User: The target is an RCK N-terminal domain-containing protein from Halobacteriales.

Target sequence: MHIIIVGAGDVGPPLLGLATQSGDDVVVIEQDETQAQAIANNYDCMILNADARRRSVLKEAGAGRANTLITTTQMDAINFFVCMLGSELDIPNISSVLHRVEHHELFSKMGVNVMESPHHLAANALYRTAQHPPIKGYMKIQGGAEVF

Starting minibinder: DLSDFIEDLTALLRRARRTGNPNDAKATVEAKIREYRKRALARASSEEQARRVDRRFKNLEAFFGEVIDAMERA

Co-folded model of the target and the binder:
């Protein structure tokens, strides 16, 4: 599977690890040179230190043969624009992280699969405990016992 | 209704990118947002609903402004 990943933020490296371990053909586009070097040093993938907002960069990454484009930058507007370019280049599967819930419908109507960022999911879960405090000390997860 | 709005805005952004005229895109997108905002306000049945419509379209205007800025810097 040929996968283009845009951004090497919090979600990018774990996603890259999963894809490279599965033997996928991965190209990462990262604008920050330091992050691009870190990816190149730690993962078996092609890295483009470039701006994914340029159509030519997506073509260089193999957009014409890509199965999937995944945008993981920290800005929903950049992710939206890059997804729009990917759609115009006929990439069949386009996914993005989502940082602002009010943008969900905008991505969905463009045919982009959205996943809330881990930080937003964690914040929602933590706030829920303030609204509906769990019963303390009642739920224990049994740890593994050493067995002889 | 919202589906038609997003399709219109996306088509406008795609046209603006192809023509290389992002300043015209800003004006056109803002006009489209004002058009749909007026329609949504006309259908609001309460002050609370009208305020929700205003916040929604203010957020949309800010977001598409950021998208157009991303296009210009490419």

None of these binders has been made or tested, so all structures and binding effects are predictions.

What does A74→M do in the binder?

Expert: A74, the binder's last residue, rests against target R53. With methionine, predicted binding is reduced. M74 only grazes target R54, so its extra length seems to find no useful surface. The starting design remains the current lead.

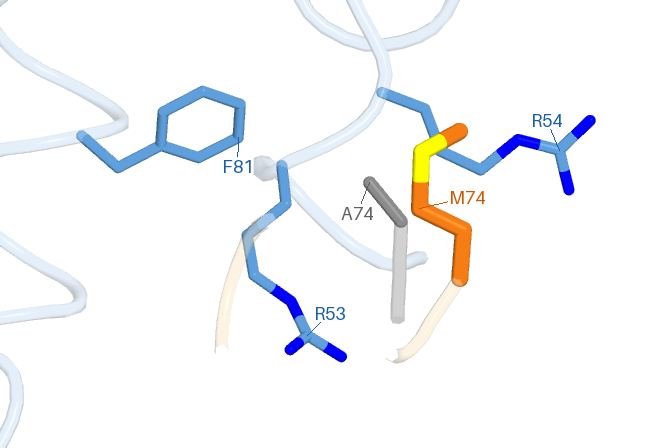
A74→M near target R53, R54 and F81, with the old side chain gray, the new one orange and target residues blue. Throughout, dashed lines are the polar contacts of just the one model drawn; the text goes by what most predictions agree on, which may be fewer bonds.

User: What about E66→D + A70→L + A74→G?

Expert: In helix 3, E66 grazes target A77 and A70 skims target R53, I78 and F81, while A74 leans on R53. Predicted affinity decreases sharply. L70 meets R53, A77 and I78, with a backbone hydrogen bond to R53, but G74 loses its contact and D66 adds none. No single replacement can be blamed.

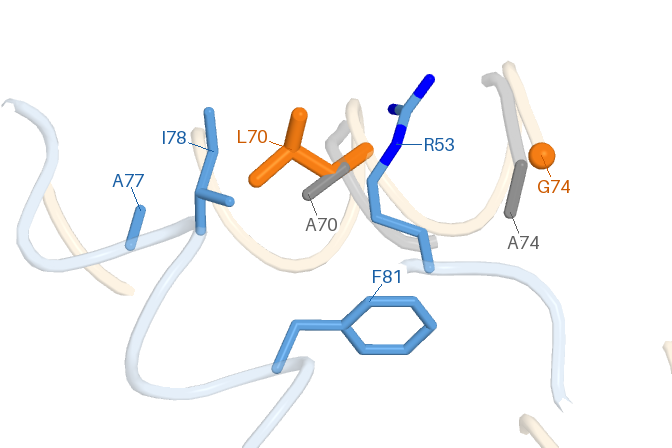
A70→L and A74→G beside target R53, A77, I78 and F81.

User: And A70→I alone?

Expert: A70 has only those glancing contacts. Predicted binding is essentially unchanged. I70 sits against target R53, A77, I78 and F81, and binder E66 and A74 gain contacts too, so touching more of the target does not guarantee a benefit. Alanine stays.

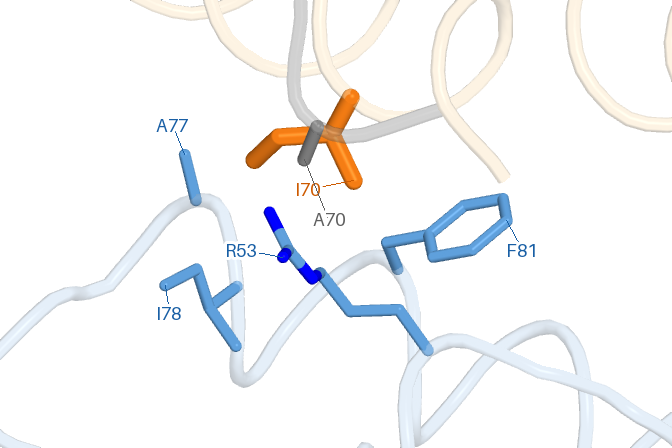
A70→I with target R53, A77, I78 and F81.

User: How does R17→N fare?

Expert: R17, in helix 1, touches target F81 and L85 and forms a salt bridge with E88, but lies near the target's positive R55. This mutant is expected to be a stronger binder and becomes the current lead. N17 rests on target F81 and M84. Removing the charge repulsion probably outweighs losing the salt bridge.

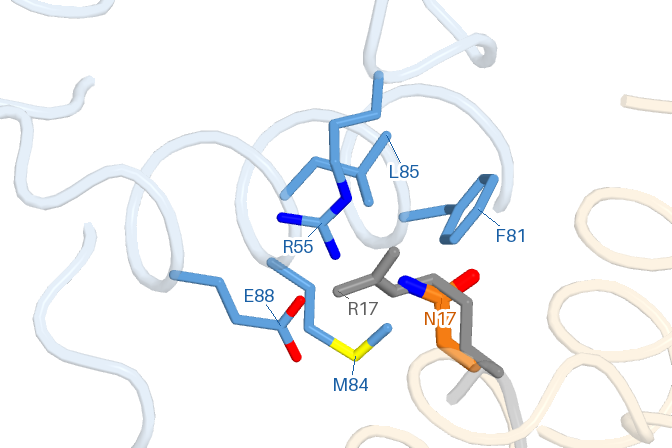
R17→N among target R55, F81, M84, L85 and E88.

User: What happens with L2→Y + R14→Y?

Expert: In helix 1, L2 brushes target E105. R14 lies against target M84, hydrogen-bonds to S87 and forms a salt bridge with E88. Predicted affinity decreases. Y2 settles on E105 and binder N17 gains a hydrogen bond to E88. Y14 still touches M84 and E88 but lacks arginine's polar links, a plausible cause, though binder S3 also stops resting on target K109.

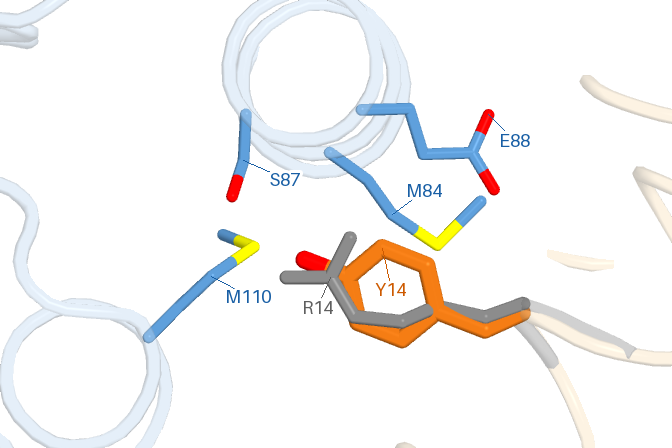
R14→Y beside target M84, S87 and E88.

User: And A11→G + L60→I + R73→S?

Expert: A11, in helix 1, has no lasting target contact. In helix 3, L60 touches target L106 and R73 grazes target R53. Predicted binding is improved, and all three replacements enter the current lead. S73 hydrogen-bonds to R53, I60 only skims L106, G11 stays off the target, and binder L2 replaces I6 against target E105. A neutral hydroxyl may suit R53 better than another positive charge does, but that effect is not isolated.

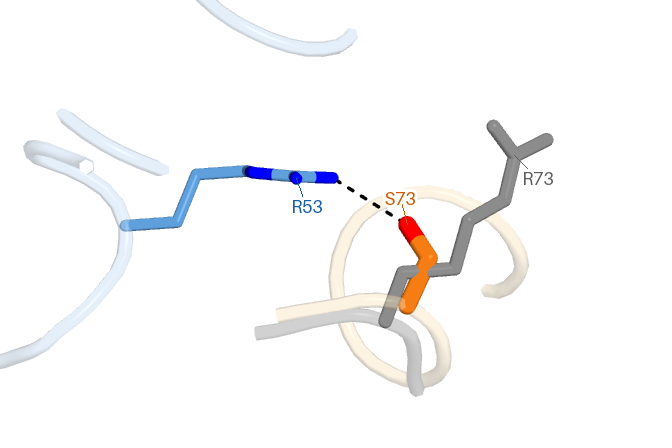
R73→S next to target R53.

User: What about R18→F + V67→I + A70→L?

Expert: R18, in helix 1, brushes target E88. V67, in helix 3, sits on target A77 and F80, and A70 now has a backbone hydrogen bond with target R53. The mutant is far inferior by the score. F18 has no stable contact, I67 adds target F81, and L70 adds A77 and I78. Leucine at 70 has now accompanied two large declines, making it suspect, although its contacts do not explain why.

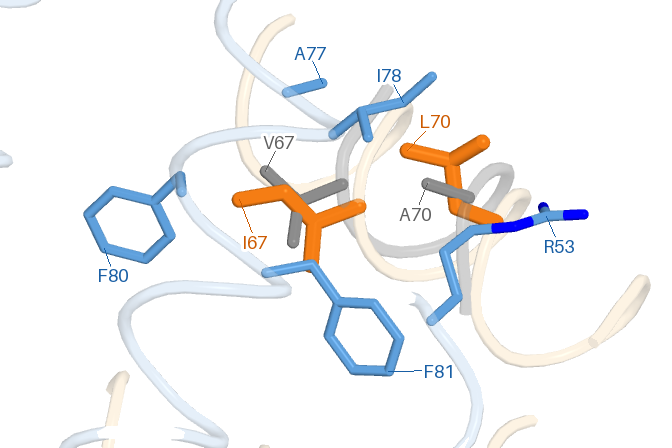
V67→I and A70→L with target R53, A77, I78, F80 and F81.

User: What does M71→N do?

Expert: M71, in helix 3, lies against target F81. Predicted binding is greatly reduced, and no reliable bound arrangement emerges. A short, polar amide is probably a poor substitute for methionine's flexible, nonpolar chain against an aromatic ring.

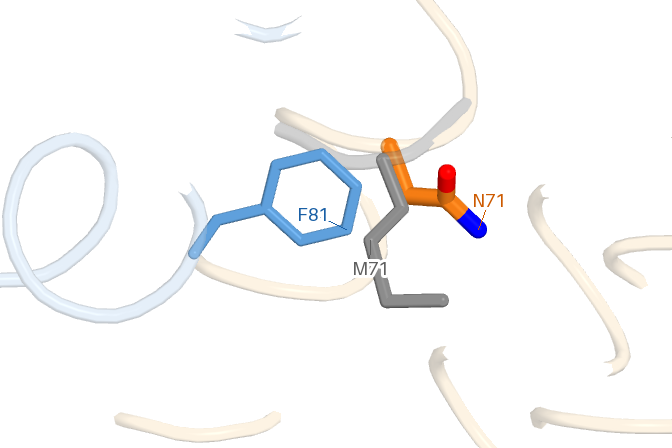
M71→N beside target F81.

User: How about R14→H + F64→Y + A74→L?

Expert: R14 engages target M84, S87 and E88, F64 in helix 3 touches target F80 and L106, and A74 meets target R53. A weaker binder is expected. H14 hydrogen-bonds to E88 but loses the salt bridge and the S87 bond. Y64 keeps only L106, while L74 adds target F81. The lost charge pairing may matter, though any of the three could contribute.

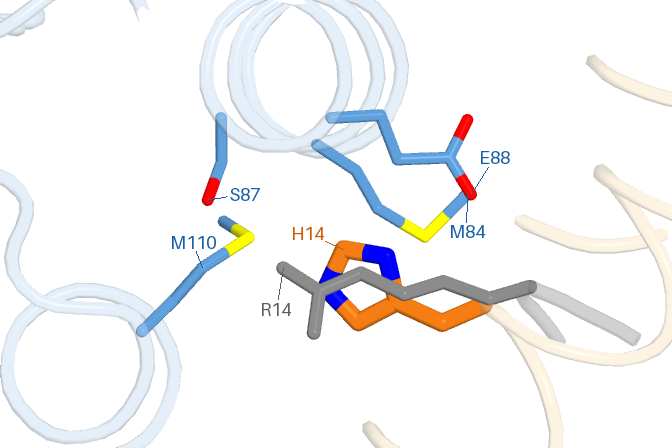
R14→H near target M84, S87 and E88.

User: And N59→T?

Expert: N59, in helix 3, just reaches target E102. Predicted affinity stays about level. T59 sits more closely against E102, apparently to little benefit, and the current lead keeps asparagine.

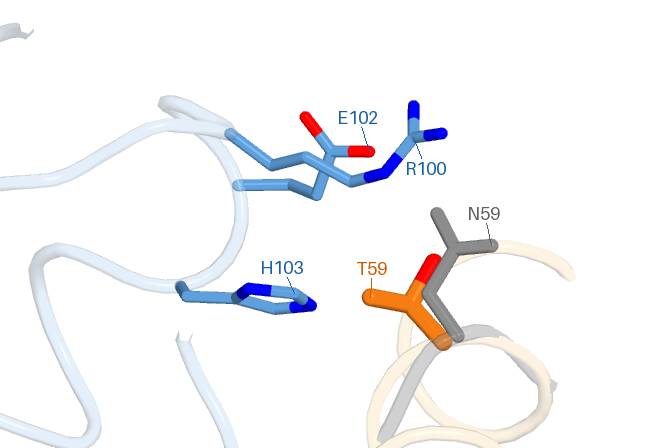
N59→T with target R100, E102 and H103.

User: What comes of L13→Y + F64→L + V67→F?

Expert: L13, in helix 1, rests on target M84, F64 on target F80 and L106, and V67 on target A77 and F80. This is expected to be a much weaker binder. Y13 hydrogen-bonds to target R55 and spreads over F81, M84, L85 and E88, while F67 meets F80, F81 and M84. The binder shifts, L64 loses contact, and R14 no longer lies against M84 or E88. The larger rings may force a less suitable fit.

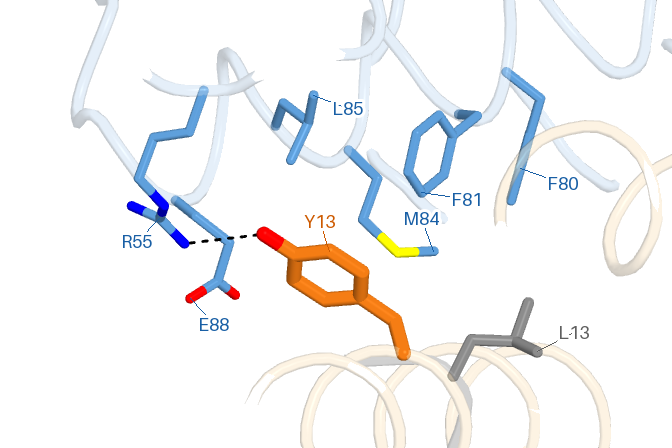
L13→Y among target R55, F81, M84, L85 and E88.

User: What about F64→Y + E66→D?

Expert: F64 touches target F80 and L106, and E66 skims target A77 and R100. Predicted binding is about the same, so neither replacement is kept. Y64 retains L106, D66 grazes A77, and binder S3 loses its hydrogen bond to target K109. This tolerance suggests that the earlier mutants containing them suffered mainly from their other replacements.

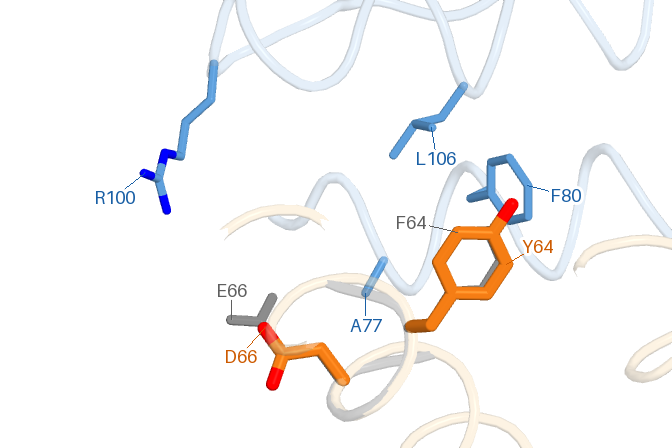
F64→Y and E66→D near target A77, F80, R100 and L106.

User: And R14→E + E66→K?

Expert: R14 pairs with target E88 and contacts M84 and S87, while E66 only brushes target A77 and R100. Predicted affinity decreases steeply, and the binder cannot be placed with confidence. Glutamate would likely repel E88, and lysine near R100 could add further repulsion.

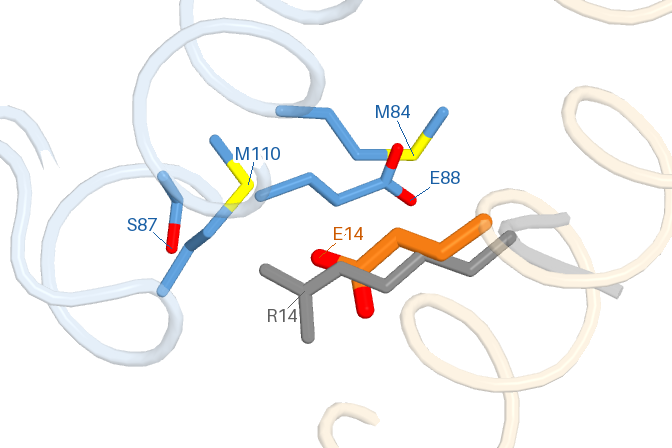
R14→E laid onto the current lead's pose, beside target M84, S87 and E88.

User: How does R14→Q + A74→D fare?

Expert: R14 contacts target M84, S87 and E88, and A74 leans on target R53. By the score, the mutant is markedly inferior. Q14 keeps only M84, and D74 makes no lasting contact despite carrying the opposite charge to R53. Losses at both positions probably contribute.

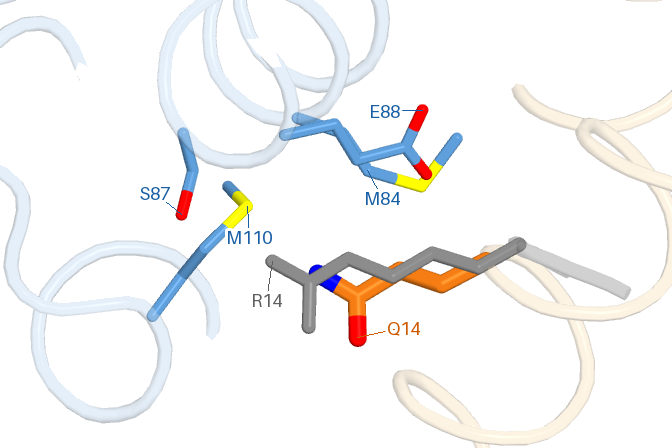
R14→Q with target M84, S87 and E88.

User: What does V67→I do alone?

Expert: V67 sits on target A77 and F80. There is no appreciable change in predicted binding, and valine stays. I67 touches the same residues, while binder I60 takes over from F64 against target L106. The site seems to accept an extra methyl group, which points to R18→F, A70→L or the combination as the source of the earlier decline.

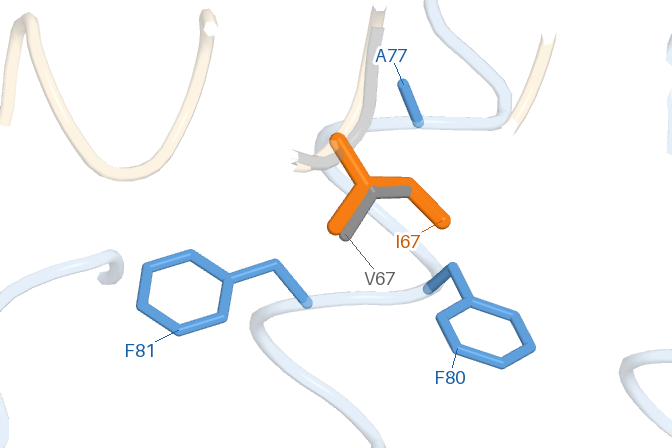
V67→I beside target A77, F80 and F81.

User: And I6→P?

Expert: I6, in helix 1, lies against target L106 and K109. Predicted affinity holds roughly steady, so the current lead stands. P6 keeps both contacts, while binder S3 switches to a backbone hydrogen bond with K109 and L2 leaves target E105. Proline usually disrupts helices, but may cost little this near the chain's start.

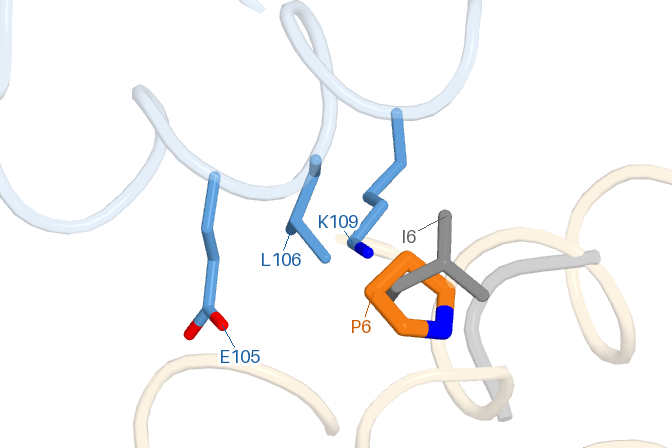
I6→P near target E105, L106 and K109.

User: What about S3→G + T10→I?

Expert: In helix 1, S3 touches and hydrogen-bonds to target K109, and T10 skims target F80, M84 and M110. Predicted affinity increases, making this the current lead. I10 nestles against F80 and M110, while binder F64 leaves F80. G3 only grazes K109, but binder E7 now forms a salt bridge with it. Isoleucine probably suits this nonpolar patch better than threonine, though the new salt bridge may contribute too.

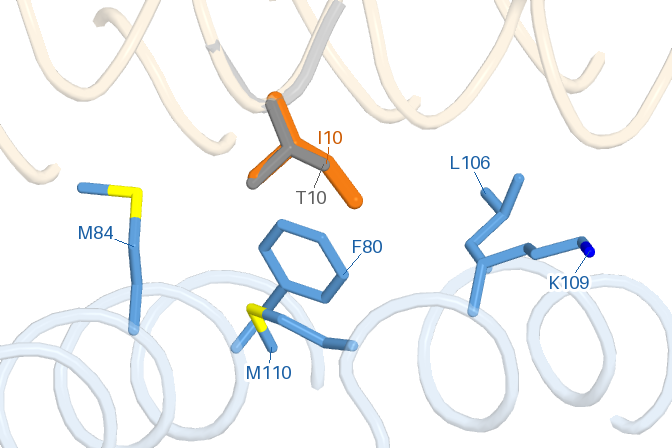
T10→I among target F80, M84, L106, K109 and M110.

User: Which design is best overall, and what does this target want?

Expert: The best carries S3→G + T10→I + A11→G + R17→N + L60→I + R73→S. It is expected to be a much stronger binder than the starting design, and its interface is predicted with confidence.

Its sequence: DLGDFIEDLIGLLRRANRTGNPNDAKATVEAKIREYRKRALARASSEEQARRVDRRFKNIEAFFGEVIDAMESA

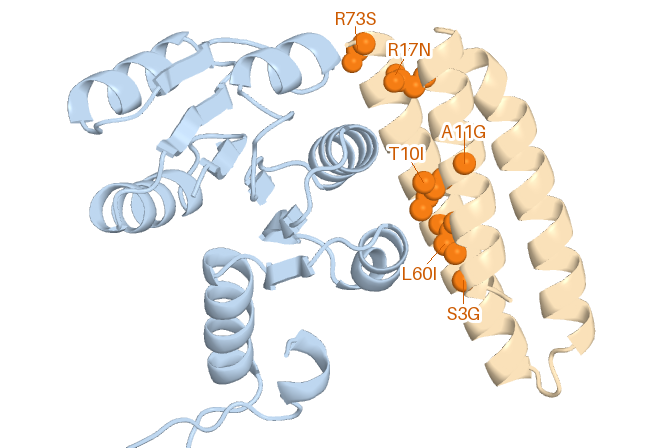
The whole final complex, with the target pale blue, the binder pale orange and side chains that differ from the start as orange spheres.

The predictions favor a nonpolar face on binder helices 1 and 3. Binder I6, I10 and L13 cover target L106, F80, M110 and M84, while V67 covers target A77 and F80 and M71 covers F81. Binder F63, never varied, reaches broadly across target D76, A77, F80, H103, L106 and F107.

Around that face, they favor polar side chains matched to the target's charges: arginine at binder position 14 for target S87 and E88, and neutral asparagine at 17 near target R55. Binder E7, R56 and S73 pair with target K109, E105 and R53 respectively, though their separate contributions are unknown.

The clearest things to avoid are arginine at binder position 17 and a short polar residue at 71. Combined mutants also argue, less directly, against replacing R14, placing leucine at 70, or putting aromatic rings at both 13 and 67. Alanine remains the favored residue at 74, and extra contacts at 59 or 70 bring no predicted gain by themselves.